Researcher: The target is a bacterial Knr4/Smi1-like domain-containing protein.

Target sequence: MFDKISLINDAAKLFLSSESEVDEAEVKLGICFPSGYREYVTRFGEGILGGTYVRIYPPHRILSGINNNEEWRQRIMQYWFWDNGRDTLSKETALESIIIGDTYDGDELIVHASHPERIHVLPRYSEDIHIAGNGLAEAMEWLCSSGVLTEAFDDRIFEPFDSRAQRS

Starting minibinder: SAFELRNKIWAFLKELRRNVGRAAARATKNYSELDIDAVGKVIDKIFDGLDGGKKGDFLAAFDELFEYKEKYEIDVDLESFLKEGLSLLDEQQ

The predicted pose of the binder on its target:
């Protein structure tokens, strides 16, 4: 997966995480990030993969942003992916999970400390919850190529994005 | 029927979200400030209006998309999406 990734612009500034930022986040969260996460955020950094489709959160965003959002945790209790998805992931486990990324369709990637390699997807507009893969590379390939949440596509272009730079 | 309408609303919102997001990304070739969260919040408001059959809320949320399109000079045919969304609201009645 990662060997197929190319930059949108060879001169693009990357917003890399340091190894110590990843280590500190794992300690603070009490979790091991899935395999490939450290490589992705230290090699490519914050950005969007696949023509504005997959966004993987760097440690600073995981620690300070979406995972501190009680409104989000309350809101997911009312989504339709529980209709069939409760056999895949309990509500209790999901509420204890950490969001590590999303898609432009609003699907959210989560991990739980009890199974740190297993990446679940909470789809915004579906009755199901999916296991996207074990490790980040498998999960990202599943998102792009499986055809489950969107038509399969071959684009592996990385576009850097800095969520701390405010230009709304 | 209710299941079919919900699937139509979901398909509509996915297409709308993709078209706005991809068009916003193309508006500047070296952008680092695509506001993905702001787009998502507006789409969630549009969903709430459609799902609840609340035309006023749907239109207000859609006006936010037009403001977003103007702000970022996004090349997306929001009028076609608006017409489709209004058709979905009529189907709920």
């Amino acid at each position: 997966m990662f060997d197929k990734i190319s930059l949108i612009n060879d001169a693009a500034k990357l917003f890399l995480s340091s190894e110590s930022e990843v280590d500190e986040a794992e300690v603070k969260l009490g979790i091991c990030f899935p395999s490939g996460y450290r490589e992705y955020v230290t090699r490519f950094g914050e950005g969007i993969l696949g023509g504005t489709y997959v966004r993987i959160y760097p440690p600073h965003r995981i620690l300070s942003g979406i995972n501190n959002n009680e409104e989000w945790r309350q809101r997911i209790m009312q989504y339709w992916f529980w209709d069939n998805g409760r056999d895949t992931l309990s509500k209790e486990t999901a509420l204890e999970s950490i969001i590590i990324g999303d898609t432009y369709d609003g699907d959210e990637l989560i991990v739980h400390a009890s199974h740190p390699e297993r990446i679940h997807v909470l789809p915004r507009y579906s009755e199901d919850i999916h296991i996207a893969g074990n490790g980040l590379a498998e999960a990202m390939e599943w998102l792009c190529s499986s055809g489950v949440l969107t038509e399969a596509f071959d684009d592996r272009i990385f576009e850097p994005f800095d969520s701390r730079a405010q230009r709304s | 029927s209710a299941f079919e309408l919900r699937n139509k609303i979901w398909a509509f919102l996915k297409e709308l979200r993709r078209n706005v997001g991809r068009a916003a990304a193309r508006a500047t070739k070296n952008y680092s400030e695509l506001d993905i969260d702001a787009v998502g919040k507006v789409i969630d408001k549009i969903f709430d209006g459609l799902d609840g059959g609340k035309k006023g809320d749907f239109l207000a949320a859609f006006d936010e998309l037009f403001e977003y399109k103007e702000k970022y000079e996004i090349d997306v045919d929001l009028e076609s999406f608006l017409k489709e969304g209004l058709s979905l609201l009529d189907e709920q009645q």

Modeller: Every structure and effect on binding here is computed, and none is measured.

Researcher: The first step is R6Y+D51L. Binder R6 and D51 both rest on target W80, and R6 forms salt bridges with target D83 and E127. Is this variant a predicted improvement in binding?

Modeller: No, a large predicted regression. No reliable pose emerges. Losing the arginine's salt bridges is a plausible cause, though D51L may contribute.

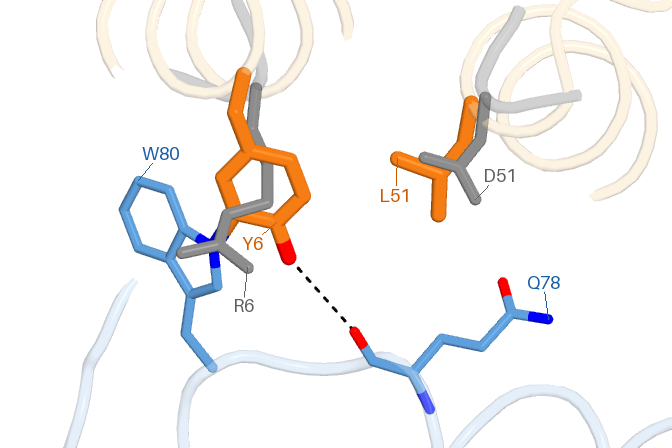
R6Y+D51L near target Q78 and W80, with old side chains gray, new ones orange and target residues blue. The close-ups each come from a single predicted structure, whose polar contacts are dashed; the description keeps to bonds found in a majority of the models.

Researcher: R6N+R17V replaces the same arginine along with binder R17, which lies against target Y104 and D105 and hydrogen-bonds to their backbone. Does it reduce predicted affinity?

Modeller: Yes, modelled affinity falls sharply, and the binder cannot be placed with confidence. Both replacements are shorter and uncharged, so they probably cannot reproduce the arginines' contacts.

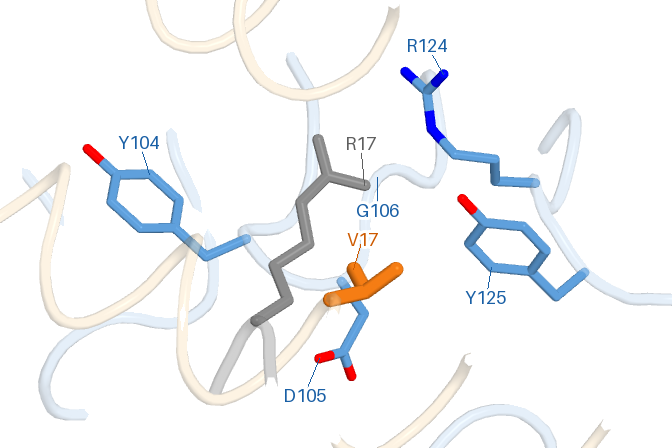
R17V with target Y104, D105, R124 and Y125.

Researcher: Binder K14 touches target D105 and Y125 and hydrogen-bonds to the L149 backbone, while binder E33 meets target R167. In what direction, if any, would K14R+E33D move binding?

Modeller: Predicted binding stays about level, so the parent stands. R14 keeps only Y125, and D33 grazes target Q166. The lost contacts seem dispensable here.

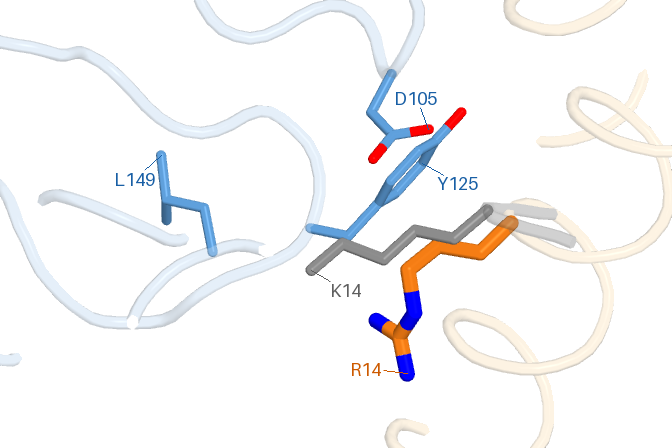
K14R with target D105, Y125 and L149.

Researcher: Binder F3 leans on target E127, and binder I43 brushes target Y125. What's the verdict on F3Y+I43L?

Modeller: Neutral, with computed binding essentially unchanged, so neither is kept. Y3 hardly reaches E127, and L43 has no stable partner. Small gains and losses elsewhere may cancel.

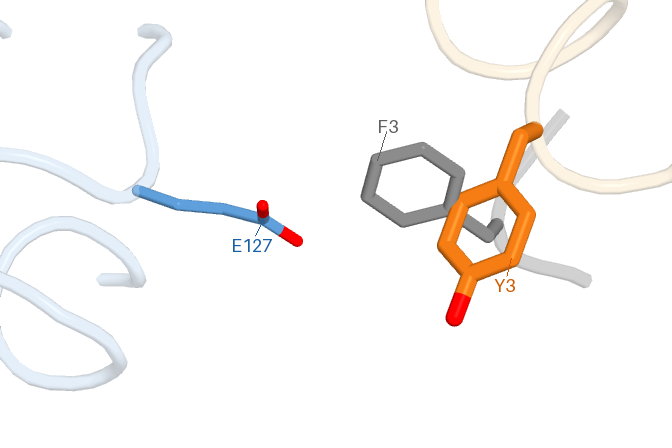
F3Y beside target E127.

Researcher: Binder N30 has no lasting target contact, and binder Y72 just reaches target R167. Would N30D+Y72W bind less or more avidly than the parent?

Modeller: About equally avidly, by prediction, and the parent stays. Neither new side chain engages the target, which likely explains the indifference.

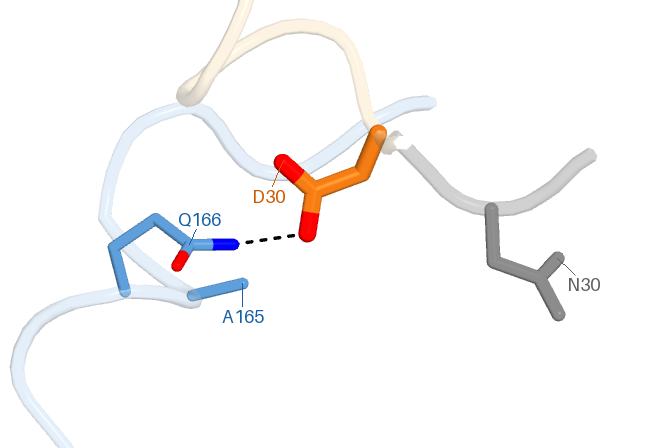
N30D with target A165 and Q166.

Researcher: F3D+R6T changes two binder residues that contact target E127. Does modelled binding improve?

Modeller: No, it regresses in the model, with no trustworthy pose. Removing a positive charge and adding a negative one probably suits the acidic target D83 and E127 poorly.

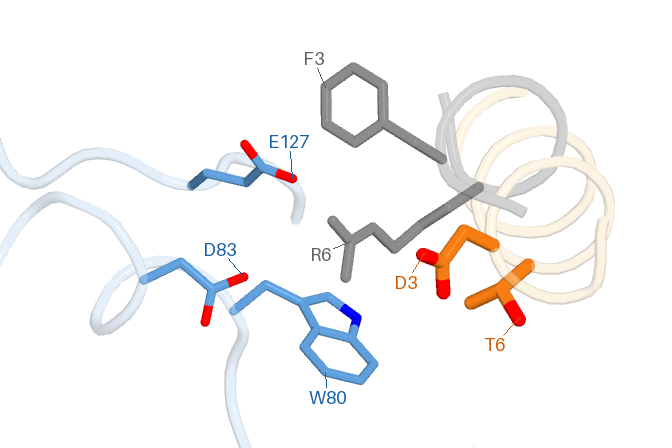
F3D+R6T with target W80, D83 and E127.

Researcher: R6D+L34I alters the salt-bridging R6 and binder loop residue L34, which sits against target Y104. Is affinity expected to drop?

Modeller: Yes, predicted affinity drops, and the binding geometry is uncertain. Aspartate could repel the acids that R6 pairs with, although its effect is not separated from L34I.

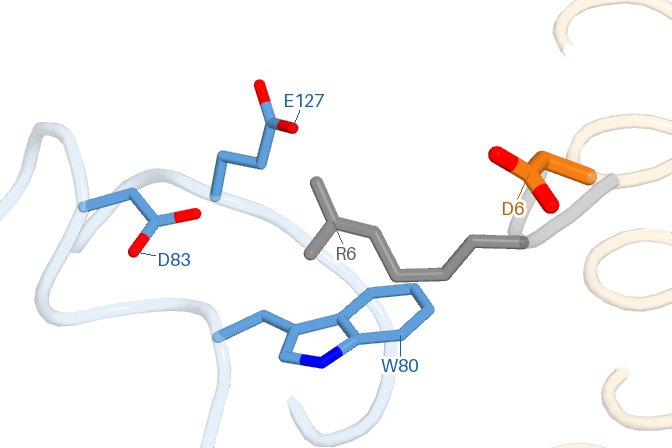
R6D with target W80, D83 and E127.

Researcher: F47, in the binder's second helix, lies against target W80 and R124. Which way, if any, would F47E move binding?

Modeller: Upward, by a large predicted margin, and this becomes the parent. E47 forms a salt bridge with R124 and both touches and hydrogen-bonds to target Y125. The pose shifts, bringing binder R17 against R124 and binder R22 into a hydrogen bond with target T52. This lone substitution earns the credit, probably because a carboxylate satisfies charged and polar partners as a phenyl ring cannot.

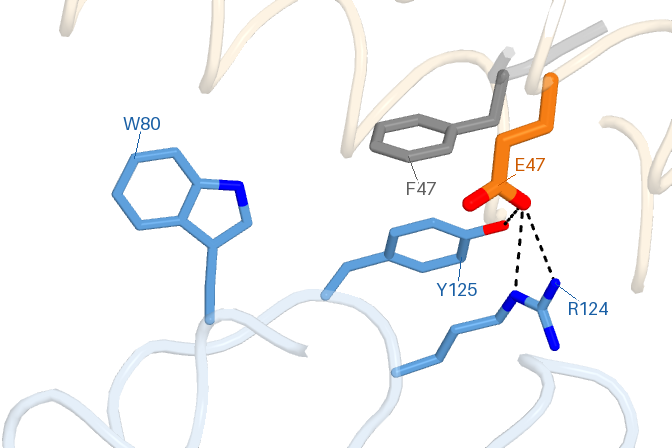
F47E with target W80, R124 and Y125.

Researcher: Binder R17 now hydrogen-bonds to target Y125 and touches target R124 despite their like charges. Binder I36 meets target F161. What's the verdict on R17E+I36Y?

Modeller: Unfavourable, with much weaker predicted binding and no dependable pose. Another acid near binder D44 and E47 might oversupply negative charge, or the tyrosine might not fit.

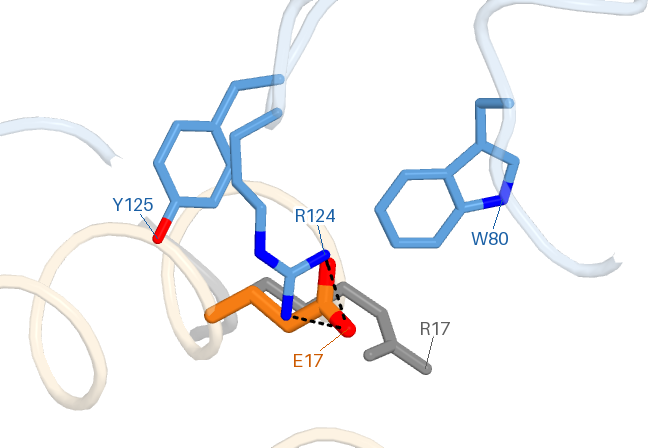
R17E with target W80, R124 and Y125.

Researcher: Binder K14 still contacts target D105, Y125 and L149, and binder D37 pairs with target R61. Would K14R+D37W bind less or more avidly?

Modeller: Far less avidly, the model predicts. R14 touches Y125 and hydrogen-bonds to its backbone, while W37 lies across target R55, Y57 and R61, and the binder shifts. K14R is tolerated in its earlier pairing, so suspicion falls on trading a salt bridge for bulk, though the parent differs.

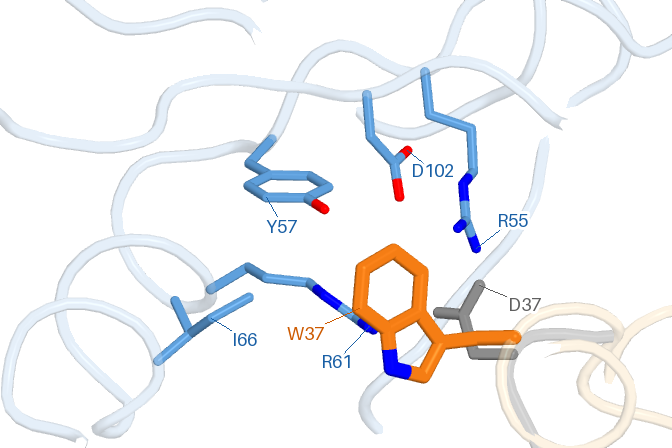
D37W with target R55, Y57 and R61.

Researcher: E47R reverses the charge of the binder residue holding target R124 and Y125. Is that a predicted improvement?

Modeller: No, a severe regression in computed binding. R47 settles against target Y79 and W80, the pose moves, and binder R6 loses its salt bridge to target E127. Repulsion from R124 is likely, consistent with glutamate outperforming both phenylalanine and arginine here.

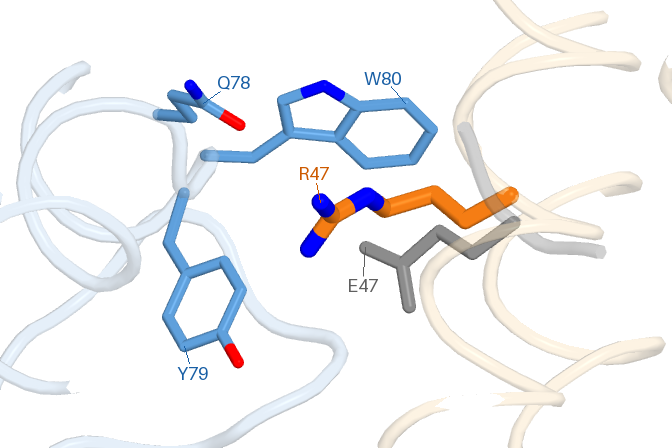
E47R with target Q78, Y79 and W80.

Researcher: Binder E33 only skims target Q166, while D37 has its salt bridge to target R61. Does E33L+D37A reduce modelled affinity?

Modeller: Yes, it lowers predicted affinity. L33 contacts target R61 and S163, with a backbone hydrogen bond to the latter, but A37 holds nothing. The new contacts apparently fail to replace the salt bridge.

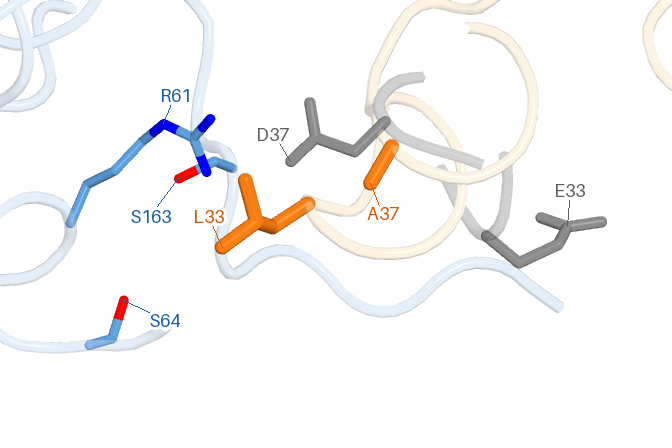
E33L+D37A with target R61, S64 and S163.

Researcher: K14H+I36V changes the binder lysine that reaches the target L149 backbone and the isoleucine on target F161. Where would binding go?

Modeller: Downward, in the prediction. H14 keeps target D105 and Y125, hydrogen-bonding to D105 instead of L149, and V36 meets target Y104. The pose shifts, and binder R18 and R22 lose hydrogen bonds. The shorter side chains may seat the helices less well.

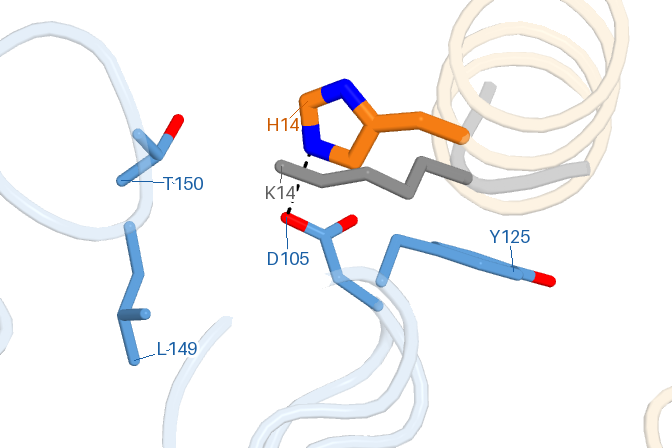
K14H with target D105, Y125, L149 and T150.

Researcher: In the first helix, binder R17 contacts target R124 and Y125, and binder A25 touches target Y104. What's the verdict on R17K+A25L?

Modeller: Unfavourable, with weaker computed binding. K17 turns to target Y104 and D105, bonding to the D105 backbone, and L25 meets target T52 and E159. Charge alone may not replace arginine's broad hydrogen-bonding group, but leucine's bulk could also be responsible.

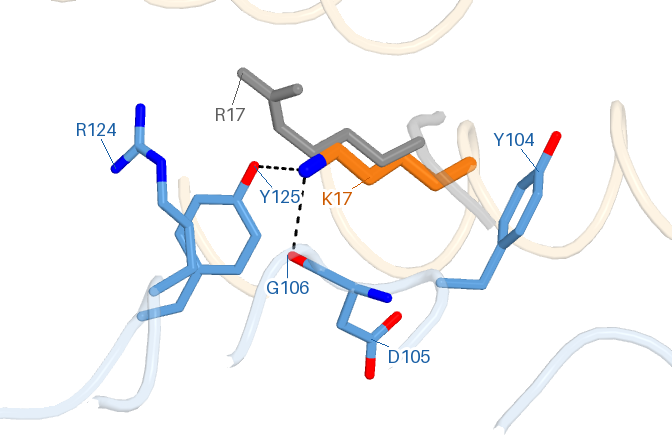
R17K with target Y104, D105, R124 and Y125.

Researcher: Neither G40 nor D51, in the binder's second helix, contacts the target consistently in this parent. Would G40F+D51F bind less or more avidly?

Modeller: More avidly, by prediction, and both carry forward. F40 rests on target Y104 and F51 on target W80, although binder R18, R22 and A25 give up contacts with Y104. Covering these aromatic surfaces probably supplies the gain, with each substitution's share unknown.

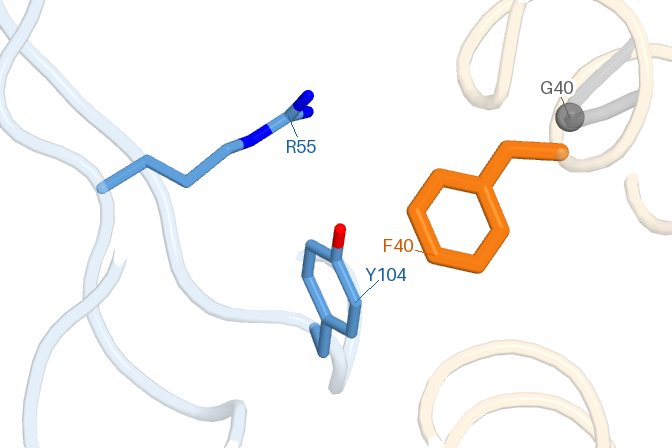
G40F with target R55 and Y104.

Researcher: R6A+F40I replaces that ring on target Y104 and the binder arginine on target W80 and E127. Is binding expected to improve?

Modeller: No, a large regression is predicted. Neither A6 nor I40 keeps hold of the target, and binder F51 loses W80. Both replacements seem too short to reach their partners.

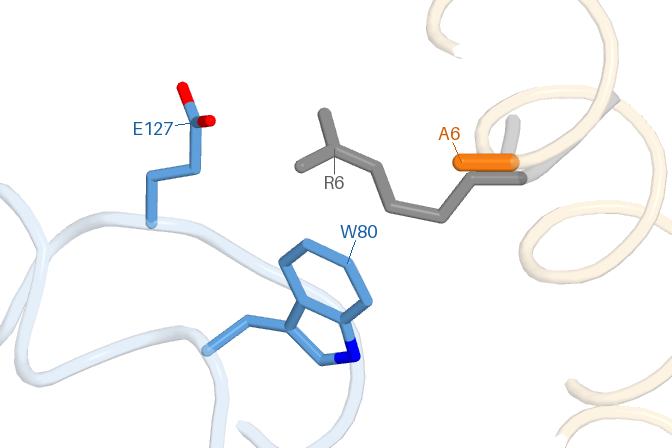
R6A with target W80 and E127.

Researcher: Binder F3 now only grazes target E127, as binder A25 does target T52 and E159. Does F3K+A25T reduce predicted affinity?

Modeller: No, it raises modelled affinity, and both are kept. K3 forms a salt bridge with E127, while T25 touches T52 and hydrogen-bonds to target Y104. Either or both may help by turning a marginal contact into a specific polar one.

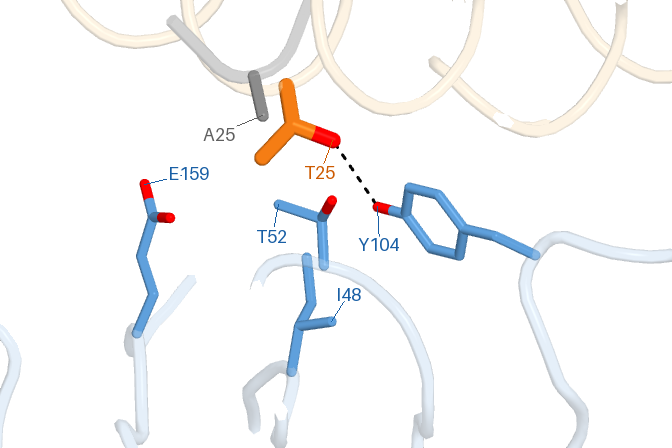
A25T with target I48, T52, Y104 and E159.

Researcher: Which design ranks highest overall?

Modeller: The one carrying F3K+A25T+G40F+F47E+D51F, with a confidently modelled interface and far better predicted binding than the start.

Its sequence: SAKELRNKIWAFLKELRRNVGRAATRATKNYSELDIDAVFKVIDKIEDGLFGGKKGDFLAAFDELFEYKEKYEIDVDLESFLKEGLSLLDEQQ

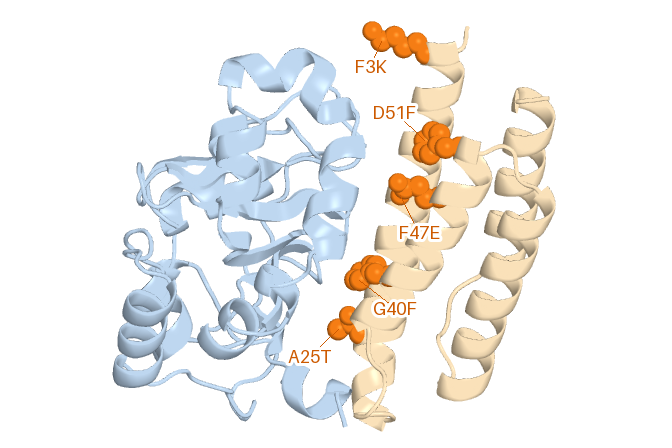
The final complex, with the target pale blue, the binder pale orange and side chains that differ from the start as orange spheres.

Researcher: What does this target want from a binder?

Modeller: The predictions favour matched charges around covered aromatic residues. The clearest evidence is for glutamate at binder position 47, facing target R124 and Y125. On the same helix, binder D44 also pairs with R124, and binder D37 with target R55 and R61. Phenylalanines at binder positions 40 and 51 are favoured together, covering target Y104 and W80.

The first helix supplies positive charge: K3 and R6 face target E127, and K14, R17 and R18 gather around target D105. Binder T25 adds a small hydrogen-bonding group. Binder W10 and L13 rest on target Y125, though, like R18 and D44, they are never varied.

The predictions argue against arginine at binder position 47 and against replacing R6, R17 or D37, although those replacements always come with a second substitution. Added bulk alone is no guide: the favoured rings occupy positions that lack a steady contact in their parent.